Interviewer: How does a binder cover greasy side chains while satisfying the charged ones beside them? That is the problem at this site on a DUF3783 domain-containing protein from Euryarchaeota.

The target sequence is: MKKQKHIVIYGYNKEDVNKLIIFLENKLDVKLEIISASGKESFKIADILENSESTFFEEKEEKVVMFLDFLDEEIRYLLYNFSEINIPKPLFCVLTEHNIEWNFDKLIMDLKEERKHFEEKRKSESSC

The starting binder, a nanobody, is: QVQLVESGGGLVQPGGSLRLSCAASGRTESFLSMNWVRQPPGKGLEWVSGIDIVDDFTTYADSVEGRFTIIRDNDKKMVYLQMTSLKTEDTAVYYCAKGHSVYSYPNLDYEGQGTQVTVSS

Co-folded model of the target and the binder:
């Protein structure tokens, strides 16, 4: 019996979304429900979750994957093996009681800023 | 409702050491990083250290690098901050905070009362 899991996806075209679904469902033995944030950048995440029937997928430079109900080990497995999927690496995040009230475009900007700061700290000895 | 509970603070002389602990009360909760932040007297919150879920990569604020070590124990659902060579400017209330991304930074969720660290000569 497969546990159902929910994920918000943004910035991937339909082909890449399908690659992610196949990988996750097969490797983690789960059934995924995909919630697309494409075209909903100005909406609160809470509203995106309530109106989750969209099948619109639009490719963007920035990709986001937001986990809603994944276990830590499931997330760790995906992150460690992500390159096997052969799709662009997204900004990874989880739903929280704080970010659920954000507009999705605010989430994107926050994640980009967080990535920049931590990559700078991770590579403090070298410049590039 | 899940709460983060900090402990291990106290009064210590400069040059001393303390180990802070952070426990998640209740059931297991997903997060991509854990962090320590602190609030010095009369000042705002400042980020201290973080550890990510992927490969336990650790990061530190410049002011504590080399003196503090963040440690995660997945079996016990605990995160620690080992502090050494403490200075008076380390005096603050320390909070642990969940990060919604692997990259941890401001906008961290913190829910506990914190634990007071006082470094006094």
């Amino acid at each position: 019996m497969k546990k159902q899991k929910h994920i918000v996806i943004y910035g991937y075209n339909k082909e890449d979304v399908n690659k992610l679904i196949i990988f996750l469902e097969n490797k983690l033995d789960v059934k995924l429900e995909i919630i697309s944030a494409s075209g909903k950048e100005s909406f609160k995440i809470a509203d995106i979750l309530e109106n989750s029937e969209s099948t619109f997928f639009e490719e963007k430079e920035e990709k986001v994957v937001m986990f809603l109900d994944f276990l830590d080990e499931e997330i760790r497995y995906l992150l460690y093996n992500f390159s096997e999927i052969n799709i662009p690496k997204p900004l990874f995040c989880v739903l929280t009681e704080h970010n659920i009230e954000w507009n999705f475009d605010k989430l994107i900007m926050d994640l980009k800023e967080e990535r920049k700061h931590f990559e700078e700290k991770r590579k403090s000895e070298s410049s590039c | 409702q899940v709460q983060l509970v900090e402990s291990g603070g106290g009064l210590v002389q400069p040059g001393g050491s303390l180990r802070l602990s952070c426990a998640a009360s209740g059931r297991t909760e997903s997060f991509l990083s854990m962090n320590w932040v602190r609030q010095p007297p009369g000042k705002g919150l400042e980020w201290v250290s973080g550890i990510d879920i992927v490969d336990d990569f650790t990061t530190y604020a410049d002011s504590v690098e080399g003196r503090f070590t963040i440690i995660r124990d997945n079996d016990k659902k605990m995160v620690y901050l080992q502090m050494t060579s403490l200075k008076t400017e380390d005096t603050a209330v320390y909070y642990c905070a969940k990060g919604h991304s692997v990259y941890s930074y401001p906008n961290l969720d913190y829910e506990g009362q914190g634990t007071q660290v006082t470094v006094s000569s």

Designer: Both the structures and the binding outcomes are computed rather than measured. Numbering is sequential along each chain, with no antibody scheme. Substitutions are always in the binder, and the residues they touch are the target's.

Interviewer: F57 rests against R122. True or false: F57I weakens predicted binding.

Designer: False; it is about the same. I57 touches F118 and R122, so an aromatic ring seems dispensable. The start remains the running best.

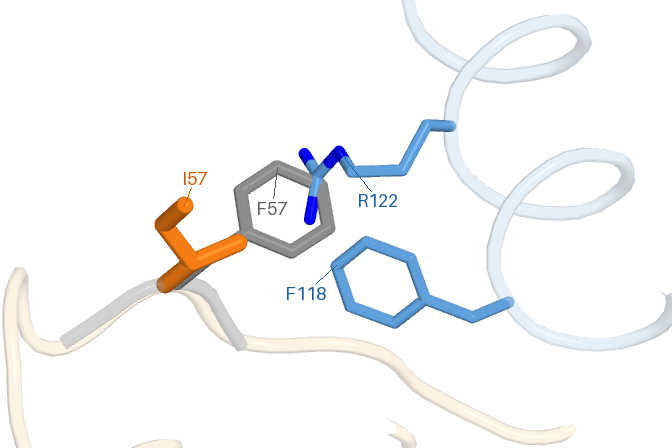
F57I near target F118 and R122, with the old side chain gray, the new one orange and target residues blue. The close-ups each come from a single predicted structure, whose polar contacts are dashed; some don't hold up in repeat predictions, and the text doesn't count them.

Interviewer: P106 only grazes E114. Should I prioritize P106K?

Designer: Yes, predicted binding rises. K106 lies against E113 and forms a salt bridge with it, which probably explains the gain. This mutant becomes the running best.

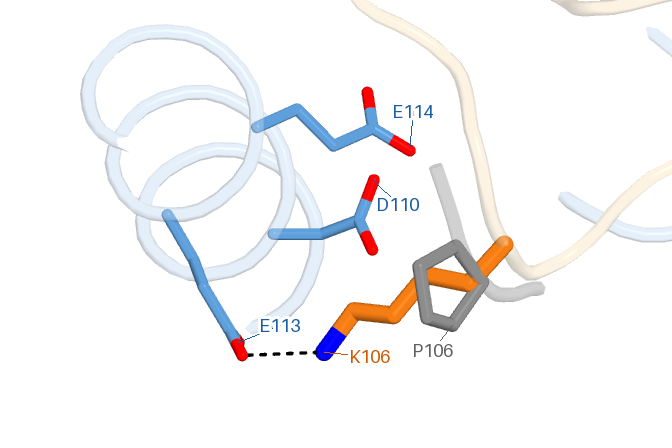
P106K near target D110, E113 and E114.

Interviewer: L32 nestles among I75, F92, C93 and V94, while K106 pairs with E113. Is L32F+K106F deleterious?

Designer: Yes, severely, by prediction. The model cannot place this mutant reliably, so its contacts are unknown. Crowding at 32 and losing the charge at 106 are both plausible causes.

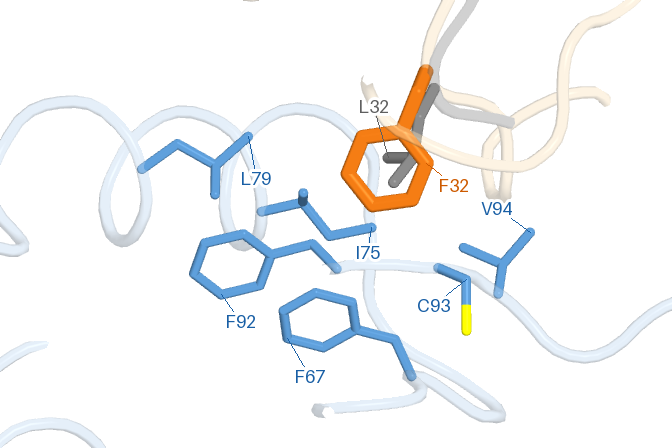
L32F among target I75, F92, C93 and V94.

Interviewer: Y105 leans on E114 and H117. Would Y105D make binding worse or better?

Designer: Far worse, in the model. D105 forms a salt bridge with K121, but binder Y60 and D62 lose their bonds to that lysine. The aspartate may divert K121 while sacrificing the ring's packing.

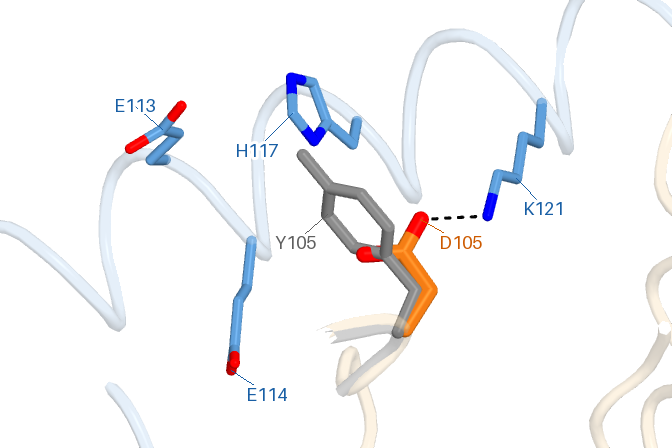
Y105D near target E114, H117 and K121.

Interviewer: Y103 lies against E114, R115 and F118. Is Y103W a gain or a loss?

Designer: A predicted wash. The larger ring keeps those contacts and reaches L91, apparently to little benefit here. The running best keeps Y103.

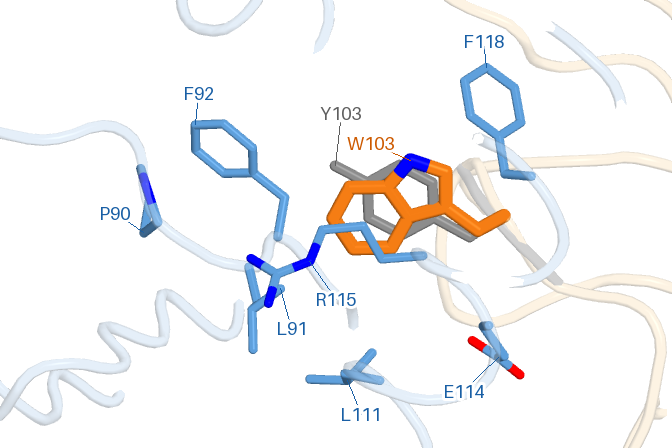
Y103W near target L91, E114, R115 and F118.

Interviewer: In the running best, F57 touches F118, R122 and E125, and K106 pairs with E113. True or false: F57N+K106Y binds less well.

Designer: True, as modelled. N57 retains only F118, while Y106 trades the salt bridge for a hydrogen bond to D110 and contact with E114. Either reduced packing or the lost charge could be responsible.

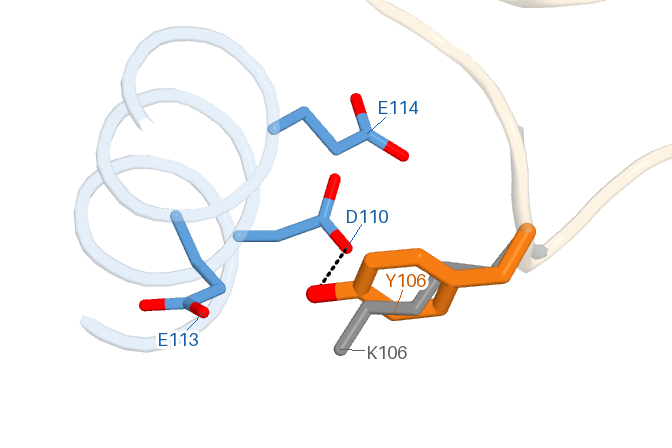
K106Y near target D110, E113 and E114.

Interviewer: S30 hydrogen-bonds to the F70 backbone and touches V94; Y103 meets E114, R115 and F118. Should I prioritize S30G+Y103F?

Designer: No particular reason; predicted binding is about level, so neither is kept. G30 hardly reaches the target, and F103 preserves the ring's contacts. Neither hydroxyl appears essential.

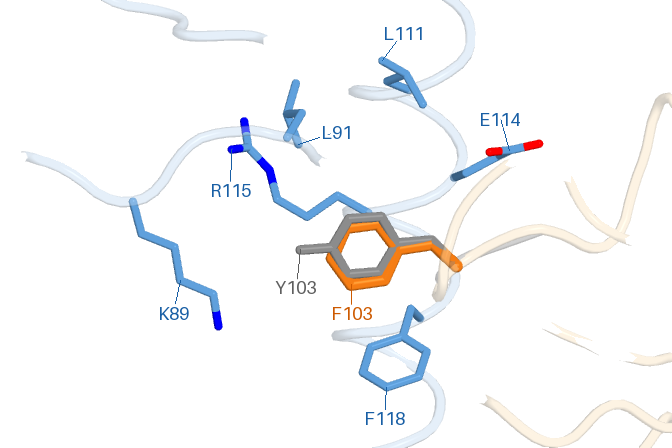
Y103F near target E114, R115 and F118.

Interviewer: T59 touches K121, and D109 rests on H98 and hydrogen-bonds to it. Is T59I+D109T deleterious?

Designer: No, it is predicted to help, and both join the running best. I59 adds contact with F118, T109 only brushes E97 and H98, and binder H100 gains a hydrogen bond to E114. Better hydrophobic packing or removing an acid near target E97 could explain it.

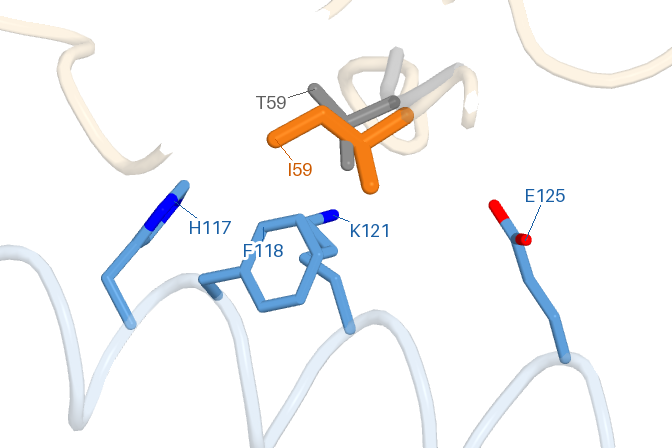
T59I near target F118 and K121.

Interviewer: L32 sits against I75, F92, C93 and V94, and I53 against R76. Would L32F+I53V be worse or better?

Designer: Much worse, by prediction. F32 adds F67 and L79, and V53 still touches R76, but binder W47 loses H117. The ring may be too bulky and shift the binder, though its effect is not isolated.

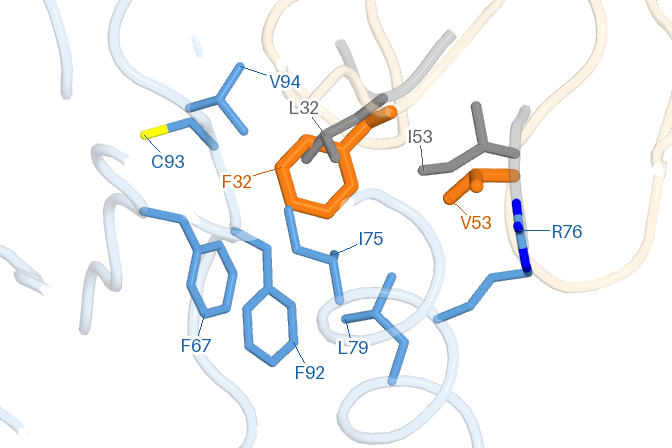
L32F+I53V near target F67, I75, R76, L79 and F92.

Interviewer: S101 hydrogen-bonds to E114, and Y105 covers E114 and H117. Is S101V+Y105H a gain or a loss?

Designer: A large predicted loss. V101 touches C93, L111 and E114, while H105 keeps the ring's contacts and hydrogen-bonds to E114. However, binder positions 100 and 101 lose their bonds to that glutamate, which H105 may be unable to replace.

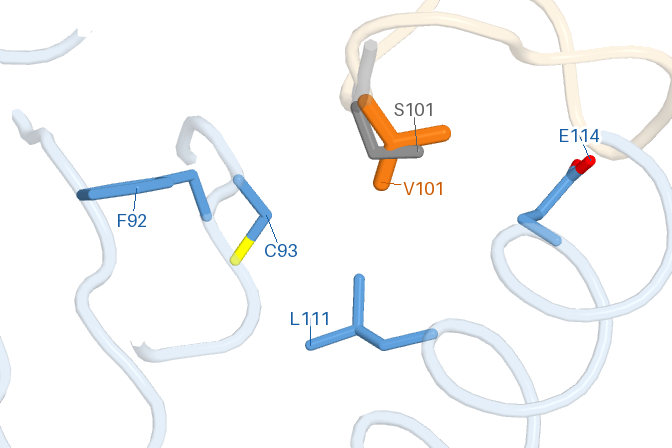
S101V near target C93, L111 and E114.

Interviewer: S30 now bonds to F70 and D72 and touches V94. H100 pairs backbones with V94, hydrogen-bonds to N99, D110 and E114, and rests on W102. True or false: S30W+H100L binds less well.

Designer: True, and the predicted drop is large. No trustworthy arrangement emerges. Leucine cannot make histidine's side-chain hydrogen bonds, and tryptophan may not fit at 30.

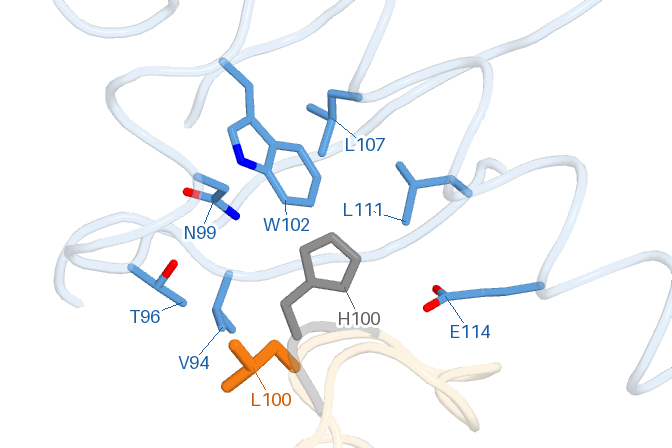
H100L near target V94, N99, W102 and E114.

Interviewer: I59 contacts F118 and K121, and H100 holds that same network. Is I59W+H100L deleterious?

Designer: Yes, strongly, in the model. W59 keeps only F118, and L100 only the backbone bond to V94. Losing histidine's polar network is a likely cause, although both H100L mutants carry a second substitution.

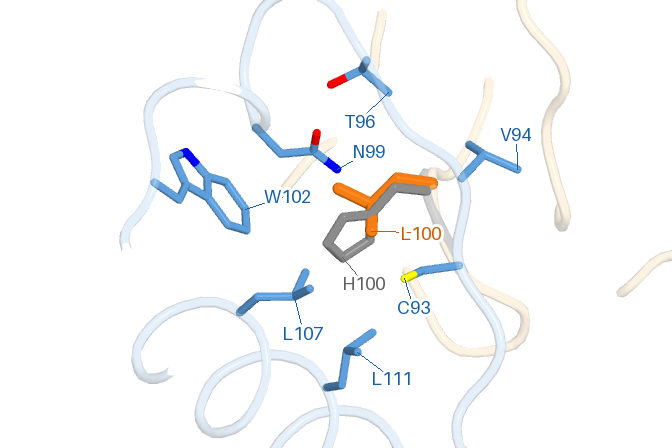
H100L near target V94, N99 and W102.

Interviewer: S30 bonds to F70 and D72 beside V94. Would S30N be worse or better?

Designer: Neither, by prediction. N30 keeps F70 and V94 but drops the D72 bond, suggesting that bond matters little. S30 stays.

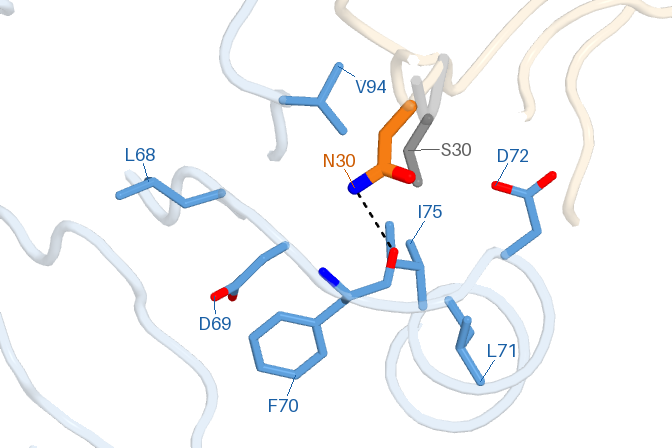
S30N near target F70, D72 and V94.

Interviewer: S101 bonds to E114, and Y105 lies over E114 and H117. Is S101N+Y105W a gain or a loss?

Designer: A heavy computed loss. Both keep their partners, and N101 adds C93 and L111, so their own contacts don't explain it. Binder H100 again loses its E114 bond, perhaps because a larger neighbour distorts the loop.

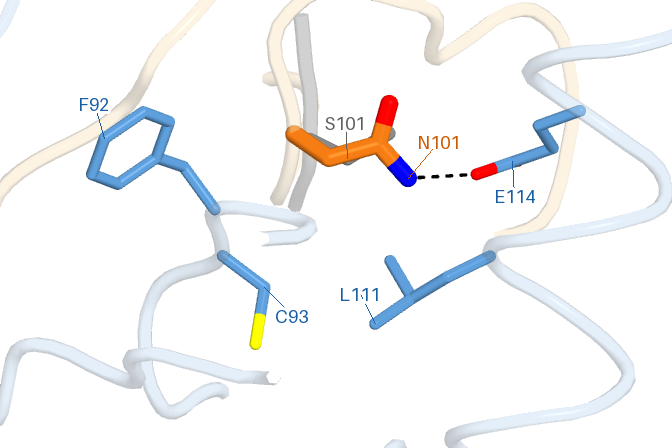
S101N near target C93, L111 and E114.

Interviewer: V102 now only skims L79 and F92, while Y103 contacts E114, R115 and F118. Should I prioritize V102L+Y103W?

Designer: Yes, expected binding rises, and both are carried forward. L102 settles against L79, W103 adds L91, and binder T58 gains a backbone hydrogen bond to R122. Y103W alone is neutral in an earlier background, so leucine's longer reach probably contributes, possibly together with the tryptophan.

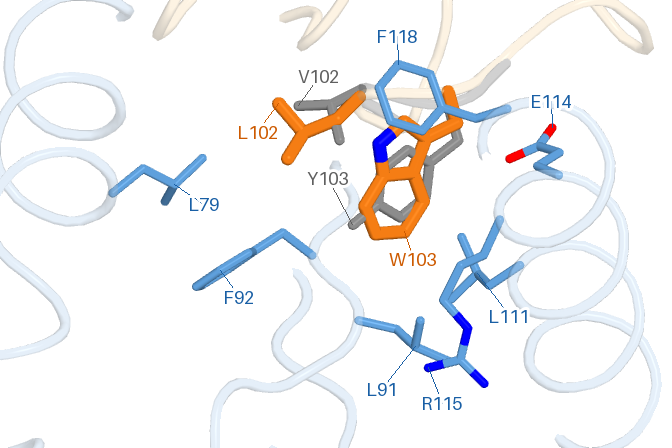
V102L+Y103W near target L79, L91, R115 and F118.

Interviewer: W103 spans L91, E114, R115 and F118, and Y105 meets E114 and H117. True or false: W103R+Y105S binds less well.

Designer: True, according to the prediction. R103 retains only F118, S105 makes little contact, and binder W47, T58 and H100 each lose an interaction. Removing both rings probably leaves this target helix poorly covered.

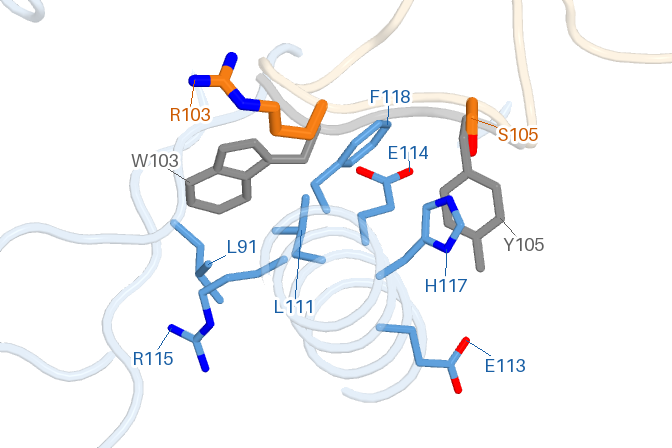
W103R+Y105S near target L91, E114, H117 and F118.

Interviewer: Which design is best overall?

Designer: The one carrying T59I+V102L+Y103W+P106K+D109T. It is predicted to bind far better than the start, with a confidently modelled interface.

Its sequence is: QVQLVESGGGLVQPGGSLRLSCAASGRTESFLSMNWVRQPPGKGLEWVSGIDIVDDFTIYADSVEGRFTIIRDNDKKMVYLQMTSLKTEDTAVYYCAKGHSLWSYKNLTYEGQGTQVTVSS

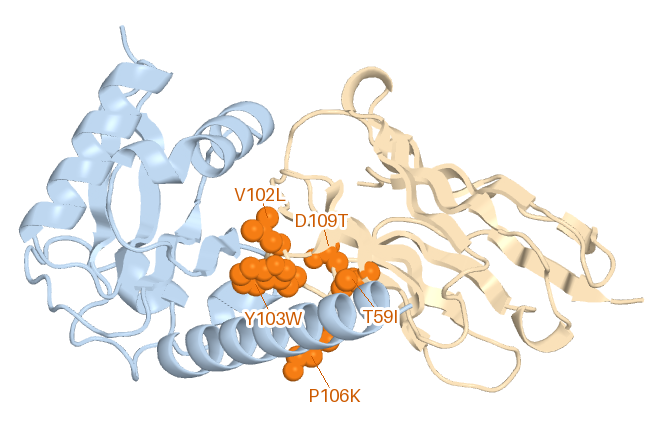
The whole final complex, with the target pale blue, the binder pale orange and side chains that differ from the start as orange spheres.

Interviewer: What does this target want from a binder?

Designer: The predictions favor a polar centre with hydrophobic packing around it. Binder H100 and a small S101 supply hydrogen bonds around target E114, and K106 pairs with target E113. Leucines suit binder positions 32 and 102, isoleucine suits 59, and the rings of W103 and Y105 cover the target helix from E114 to F118. Binder positions 30 and 57 tolerate modest changes.

The predictions disfavor aspartate at 105 and, judging from paired substitutions, extra bulk at 32 or 101, leucine at 100, and stripping the rings from 103 and 105. Added contacts appear to be worth little when they disturb the ones already there.